The binder covered a surface of strands and loops, with a short helical stretch at its edge, on the alkaline proteinase inhibitor/outer membrane lipoprotein Omp19 domain-containing protein of Sphingomonas sp. Leaf33. The starting design was an 82-residue helical minibinder. All structures and binding outcomes reported here were computed, not measured.

Target sequence: MGGEASSNQDSLMMREPSELTGRWTVFAGKTICTLAFTSDRIESANAWRVSDEARCLDGIAPRIVGWRPAPDGIELVSADRRTVVMFDAAGQGRSPQGEAIALRRATD

Starting binder sequence: SRLKEAKRIIKKLRAFYEELQALYDAGLITDQHILSQFKFLKAFKKEIKSVPEENYYAAVMRFISQFTDRLGEEPLKKYLGQ

Backbone model:
């Protein structure tokens, strides 16, 4: 029903935003945050809104407002489009404090 | 010519990449925004190796547009003089 938007993003090995919307989980030590990668645009961040109803990200980086695809990965960004967390293709990253964190799509 | 301009820009982007690579190898990149810049440059370095020279200018302009759109103008302005 929804048509796939044409995109030239594959030249930098970036996935289409529509492929990444949905529920995701961030693992940061014992903290587990379930987030929604929405399709709501935040122009100032050049990104899409992260919905964090539990305010779980406050313990990792409260300035995170959005998400976007990156070359071979995914970024969580602040309102001024700065990258706050970067996850690689395996979903591995580092918090702003330098701790290992992981991103996986939520099951089901 | 556009090819000469593209080659000049590619050389400058390589210098930018090499500076960030040195910092990365030394464990000195702690800012995720700078790490993102490094990863973008790394992806371009890999992509450009398979691009025919007649397509260099288009590839460079596309990269500059994507980089600037995602990460801002300031990092490239320092290296490209824009």
């Amino acid at each position: 029903m929804g048509g796939e938007a044409s995109s030239n993003q594959d030249s930098l090995m970036m996935r289409e935003p529509s492929e990444l919307t949905g529920r995701w989980t961030v693992f940061a030590g014992k903290t587990i945050c379930t987030l929604a990668f929405t399709s709501d645009r935040i122009e100032s961040a050049n990104a899409w809104r992260v919905s964090d109803e539990a305010r779980c990200l406050d313990g990792i980086a409260p300035r995170i407002v959005g998400w976007r695809p990156a070359p071979d990965g995914i970024e969580l960004v602040s309102a001024d489009r700065r990258t706050v967390v970067m996850f690689d293709a395996a979903g591995q990253g580092r918090s702003p404090q330098g701790e290992a964190i992981a991103l996986r799509r939520a099951t089901d | 010519s556009r090819l000469k301009e593209a080659k000049r820009i590619i050389k400058k982007l390589r210098a930018f990449y090499e500076e960030l690579q040195a910092l990365y190898d030394a464990g000195l990149i702690t800012d995720q925004h700078i790490l993102s810049q490094f990863k973008f440059l790394k992806a371009f370095k890999k992509e450009i190796k398979s691009v025919p020279e007649e397509n260099y200018y288009a590839a460079v302009m596309r990269f500059i547009s994507q980089f600037t759109d995602r990460l801002g103008e300031e990092p490239l302005k320092k290296y490209l003089g824009q």

The binder's second helix ran along target residues T83 to M86 and past P71 and L12, while its third helix reached L12, M14, N46 and R68. Each mutant was compared with the best design so far, initially the starting design.

H33Y+E47D+R62N made predicted binding much weaker. Binder H33 had rested against target R82 and hydrogen-bonded to the T83 backbone, E47 had touched target L12, and R62 had no consistent partner. The mutant could not be placed reliably, so the damaging substitution remained unidentified.

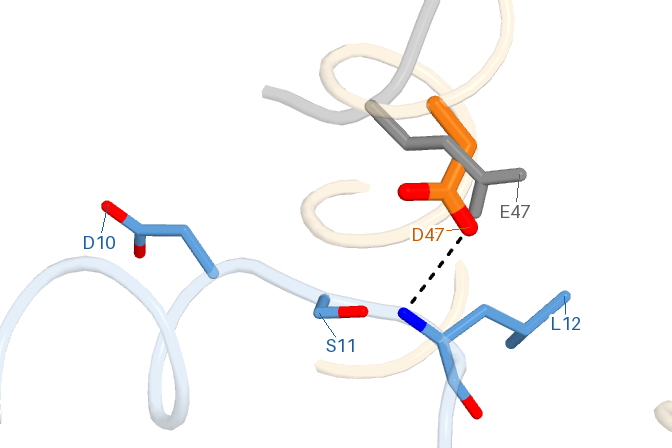
E47D near target D10, S11 and L12, with the old side chain gray, the new one orange and target residues blue. Dashes in these pictures mark polar contacts in a single prediction; the discussion ignores those that don't recur across predictions.

With H33F+R62Y+R70T, predicted binding was also much weaker, and no dependable complex emerged. Binder R70 had lain against target M14 and R68, despite the latter's like charge, and hydrogen-bonded to the P69 backbone. Threonine is probably too short for that role, and phenylalanine lacks the polar atoms of H33.

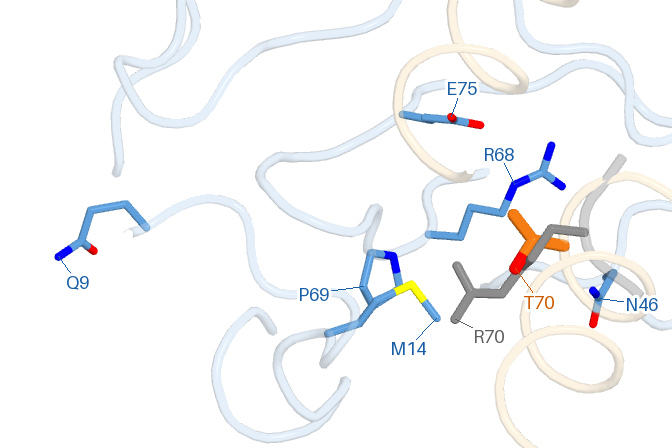
R70T with target M14, R68, P69 and E75.

H33W+A43E+D69N gave much weaker predicted binding and an uncertain placement. It enlarged residue 33, put a charge where binder A43 had met the nonpolar ring of target P71, and neutralized D69, which had hydrogen-bonded to target N46 and R81. Their effects could not be separated.

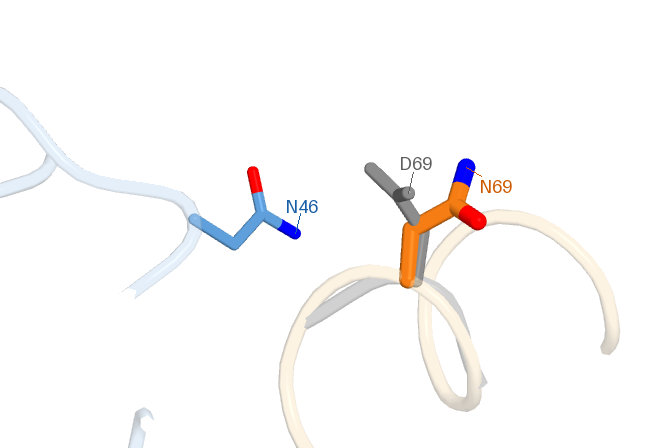
D69N beside target N46, with the mutant overlaid on the earlier design's pose.

Predicted binding was much weaker for D31A+K39E+F63M, which had no well-defined position on the target. Binder D31 had formed a salt bridge with target R82, K39 had leaned on M86, and F63 on L12. Alanine cannot form that bridge, and glutamate may suit the hydrophobic methionine less well than lysine's longer carbon chain.

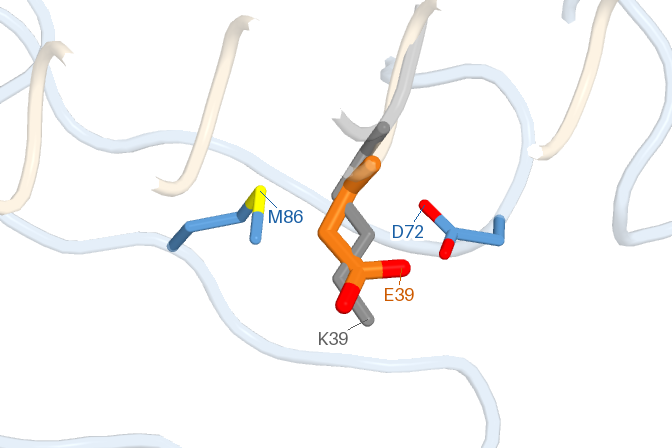
K39E with target D72 and M86.

F40Y+Q66P+R70E likewise left predicted binding much weaker, without a trustworthy complex. Binder F40 had contacted target L12 and P71, a nonpolar patch that may not welcome a hydroxyl. Proline, replacing a glutamine that touched target L12, could have distorted the third helix, and the charge at binder position 70 was reversed.

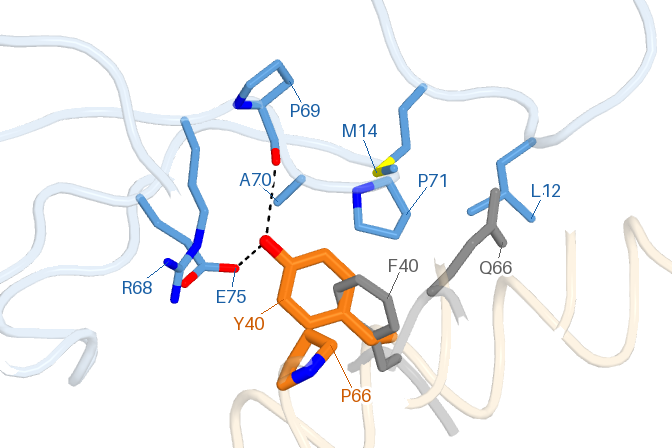
F40Y and Q66P with target L12, M14 and P71.

Q32G+L35Y+S36L produced weaker predicted binding and could not be docked with confidence. Binder Q32 had stretched along target T83, V84 and V85 and hydrogen-bonded to the M86 backbone, while L35 had touched M86 and S36 had hydrogen-bonded to E75. Neither glycine nor leucine can make those side-chain hydrogen bonds, a plausible cost.

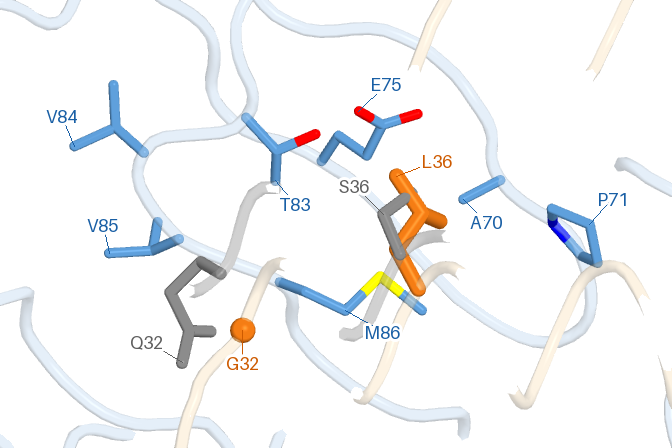
S36L and Q32G with target E75 and T83 to M86.

For H33Q+F40M+R70K, predicted binding was much weaker and the placement unresolved. Although fairly conservative, these substitutions removed the binder rings that met target R82, L12 and P71, along with the guanidinium group near target P69. Shape may have mattered beyond polarity or charge.

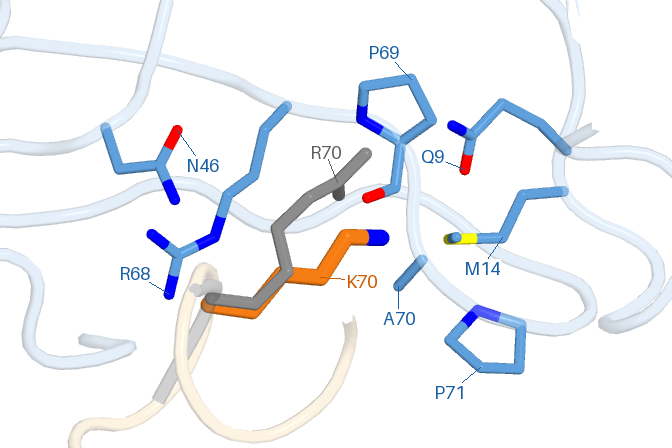
R70K near target M14, R68 and P69, overlaid on the earlier design's pose.

A22K+Q32N+H33N made predicted binding stronger and became the best design so far. Binder N32 gave up target V85 and the M86 hydrogen bond, bonding instead to the backbones of V84 and R94. N33 kept histidine's contact with target R82 and its bond to the T83 backbone, and also nestled against T83, suggesting that a compact polar residue fitted there. Binder position 22, in the first helix, stayed off the interface.

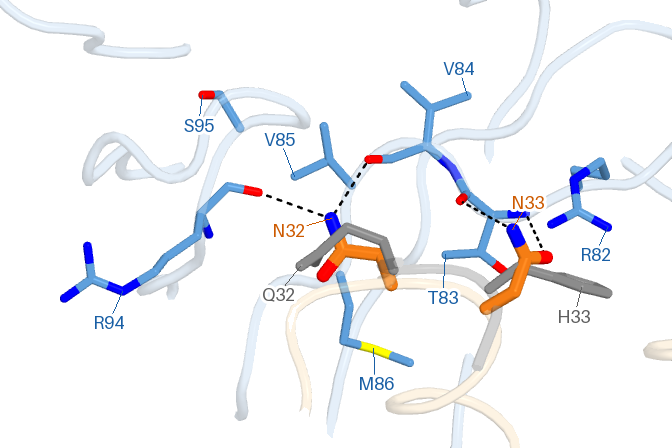
Q32N and H33N with target R82 to M86 and R94.

E47G+R62W+R70Y led to much weaker predicted binding and no credible complex. Binder E47 and R62 had only grazed the target around S11, so losing R70's hydrogen bond to the target P69 backbone was a likelier cause, although glycine could also have loosened the second helix.

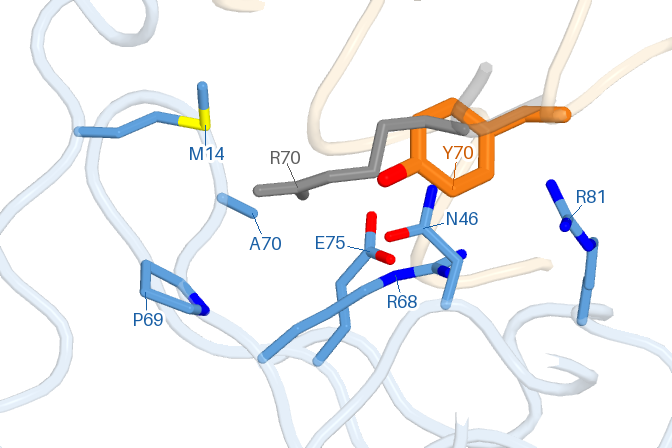
R70Y near target M14, R68 and P69, overlaid on the earlier design's pose.

Predicted binding was stronger with N32Q+K39F+Q66F, and these substitutions were carried forward. The restored glutamine regained target V85 and the M86 backbone bond. Binder F39 reached target D88 as well as M86, and F66 reached M14 as well as L12, plausibly covering more hydrophobic surface. Elsewhere, binder E47 settled against target S11, while D31 and N33 lost their contacts with target R82.

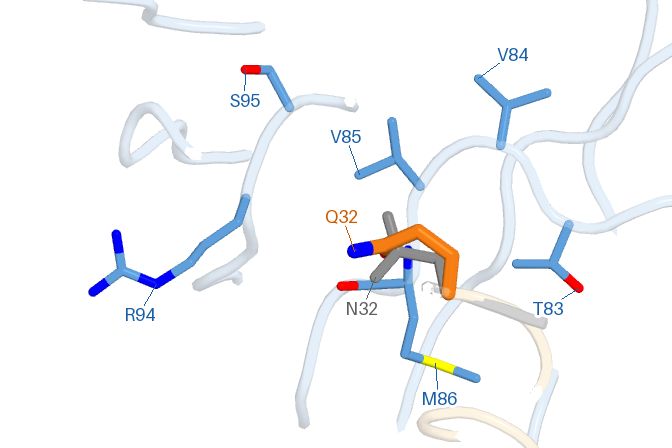
N32Q with target T83 to M86 and R94.

I34V+D69Y+L71H strengthened predicted binding and was retained. Binder D69 had hydrogen-bonded to target N46 and formed a salt bridge with R81. Tyrosine gave up both, lying against N46 while keeping the main-chain hydrogen bond to R81. Binder positions 34 and 71 made no lasting contact. Binder R70 gained a salt bridge with target E75, which may have helped; N33 recovered target R82, A43 reached M13, and E47 left S11.

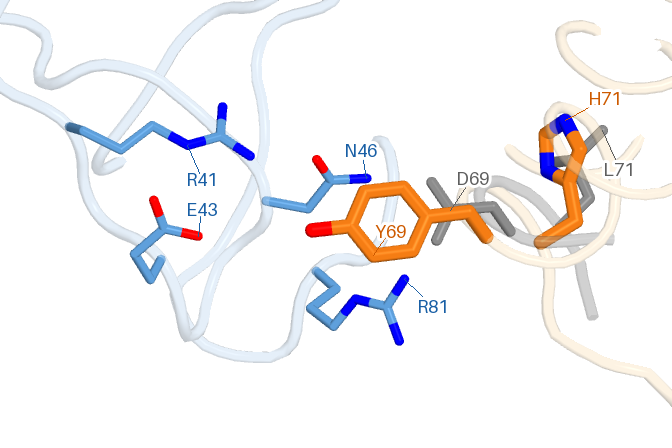
D69Y and L71H with target R41, E43, N46 and R81.

N33P+F44T+R70K resulted in much weaker predicted binding, with no reliable placement. Proline cannot donate a hydrogen bond to the target T83 backbone as N33 had, and lysine may be unable to engage target P69 and E75 together as arginine did. Binder F44 had only brushed target L12.

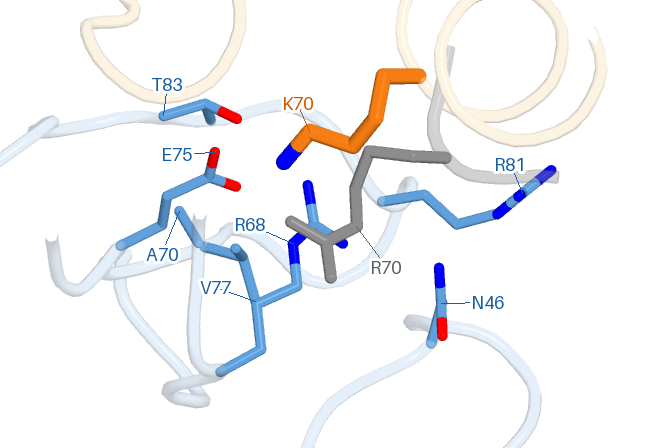
R70K near target R68, E75 and R81, overlaid on the earlier design's pose.

With F39D+F40V+R70E, predicted binding was much weaker and the binder sat differently. Its residues 39 and 40 lost target M86, D88, L12 and P71, while E70 paired with target R81 in place of arginine's contacts with R68, P69 and E75. Loss of the aromatic rings and acidic groups directed toward target D88 and E75 could together explain the shift.

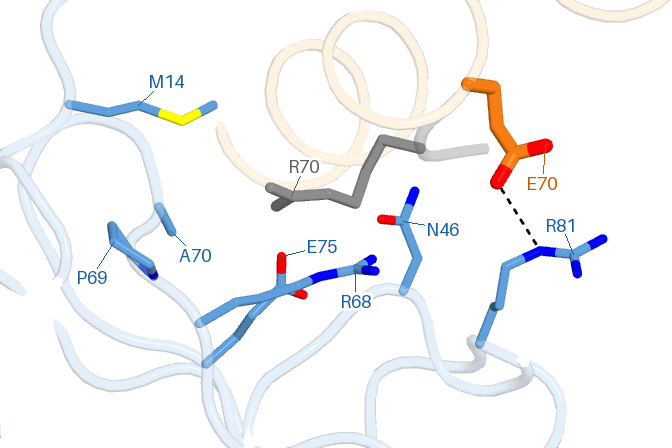
R70E with target R68, P69, E75 and R81.

Q32E+F66M+R70I yielded much weaker predicted binding and an ill-defined complex. Glutamate lacks the amide donor that binder Q32 offered the target M86 backbone, and isoleucine can reproduce neither R70's hydrogen bond nor its salt bridge. Methionine also replaced the ring lying against target L12.

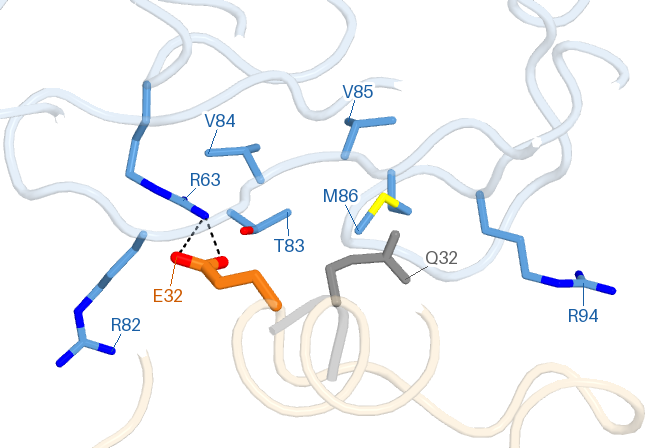
Q32E with target R82 to M86 and R94.

Y17E+R62A+T68N gave stronger predicted binding and became the best design so far. Binder R62 had only skimmed target D10, and none of the new residues held a consistent contact. Binder E47 returned to target S11 and A43 left M13, but the contacts did not explain the gain.

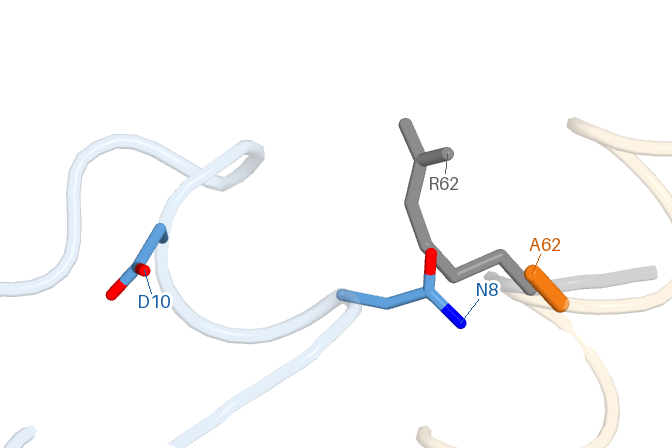
R62A near target N8 and D10.

Predicted binding was weaker for Q32R+K46R+F66R. Binder R32 kept target T83 and V84 but lost V85, and hydrogen-bonded to the backbones of R94 and S95 instead of M86. Binder residue 46 traded contact with target M13 for a salt bridge with D72, and residue 66 kept target L12 but lost M14. The new polar contacts apparently did not repay the lost hydrophobic ones.

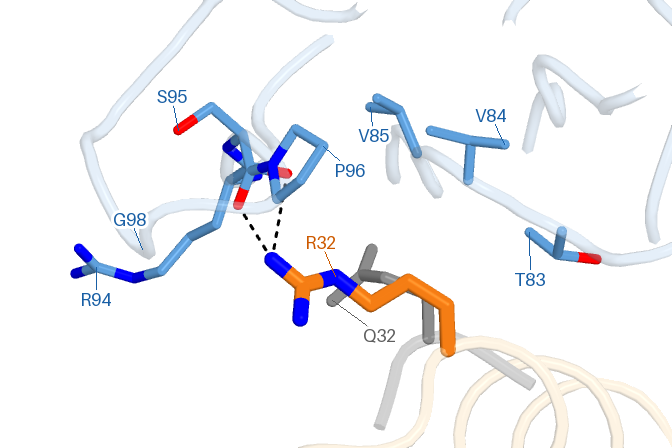
Q32R with target T83 to V85, R94 and S95.

The best design overall was therefore the one obtained with Y17E+R62A+T68N. It differed from the start by Y17E+A22K+H33N+I34V+K39F+R62A+Q66F+T68N+D69Y+L71H, and had much stronger predicted binding and a confidently modelled interface.

Final binder sequence: SRLKEAKRIIKKLRAFEEELQKLYDAGLITDQNVLSQFFFLKAFKKEIKSVPEENYYAAVMAFISFFNYRHGEEPLKKYLGQ

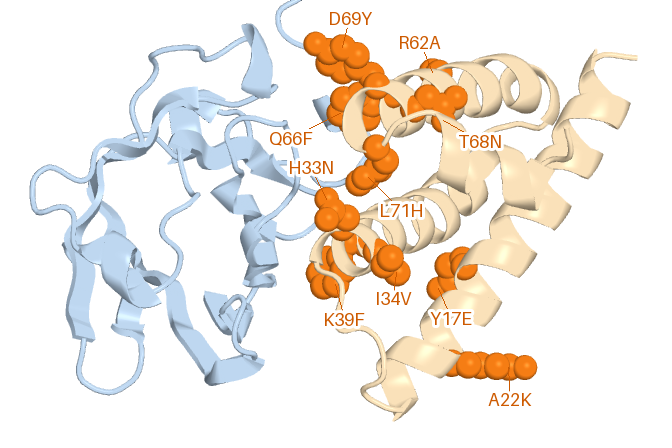
The whole final complex, with the target pale blue, the binder pale orange and side chains that differ from the start as orange spheres.

Because substitutions always came in groups, preferences at single positions remained inferences. Along target T83 to M86, the predictions favored neutral amides able to hydrogen-bond to the backbone: glutamine or asparagine at binder position 32 and asparagine at 33. They favored hydrophobic cover for target M86 from binder L35 and F39, and for target L12, M14 and P71 from binder F40, A43, F63 and F66. Binder S36 supplied a small hydroxyl partner for target E75, and Y69 a ring against target N46. Arginine was favored at binder position 70, where it linked the target P69 backbone and E75; every mutant replacing it, even with lysine, had much weaker predicted binding. The predictions also argued against large aromatics, glutamine or proline at binder position 33, glycine or charged residues at 32, acids at 39, and replacing F40.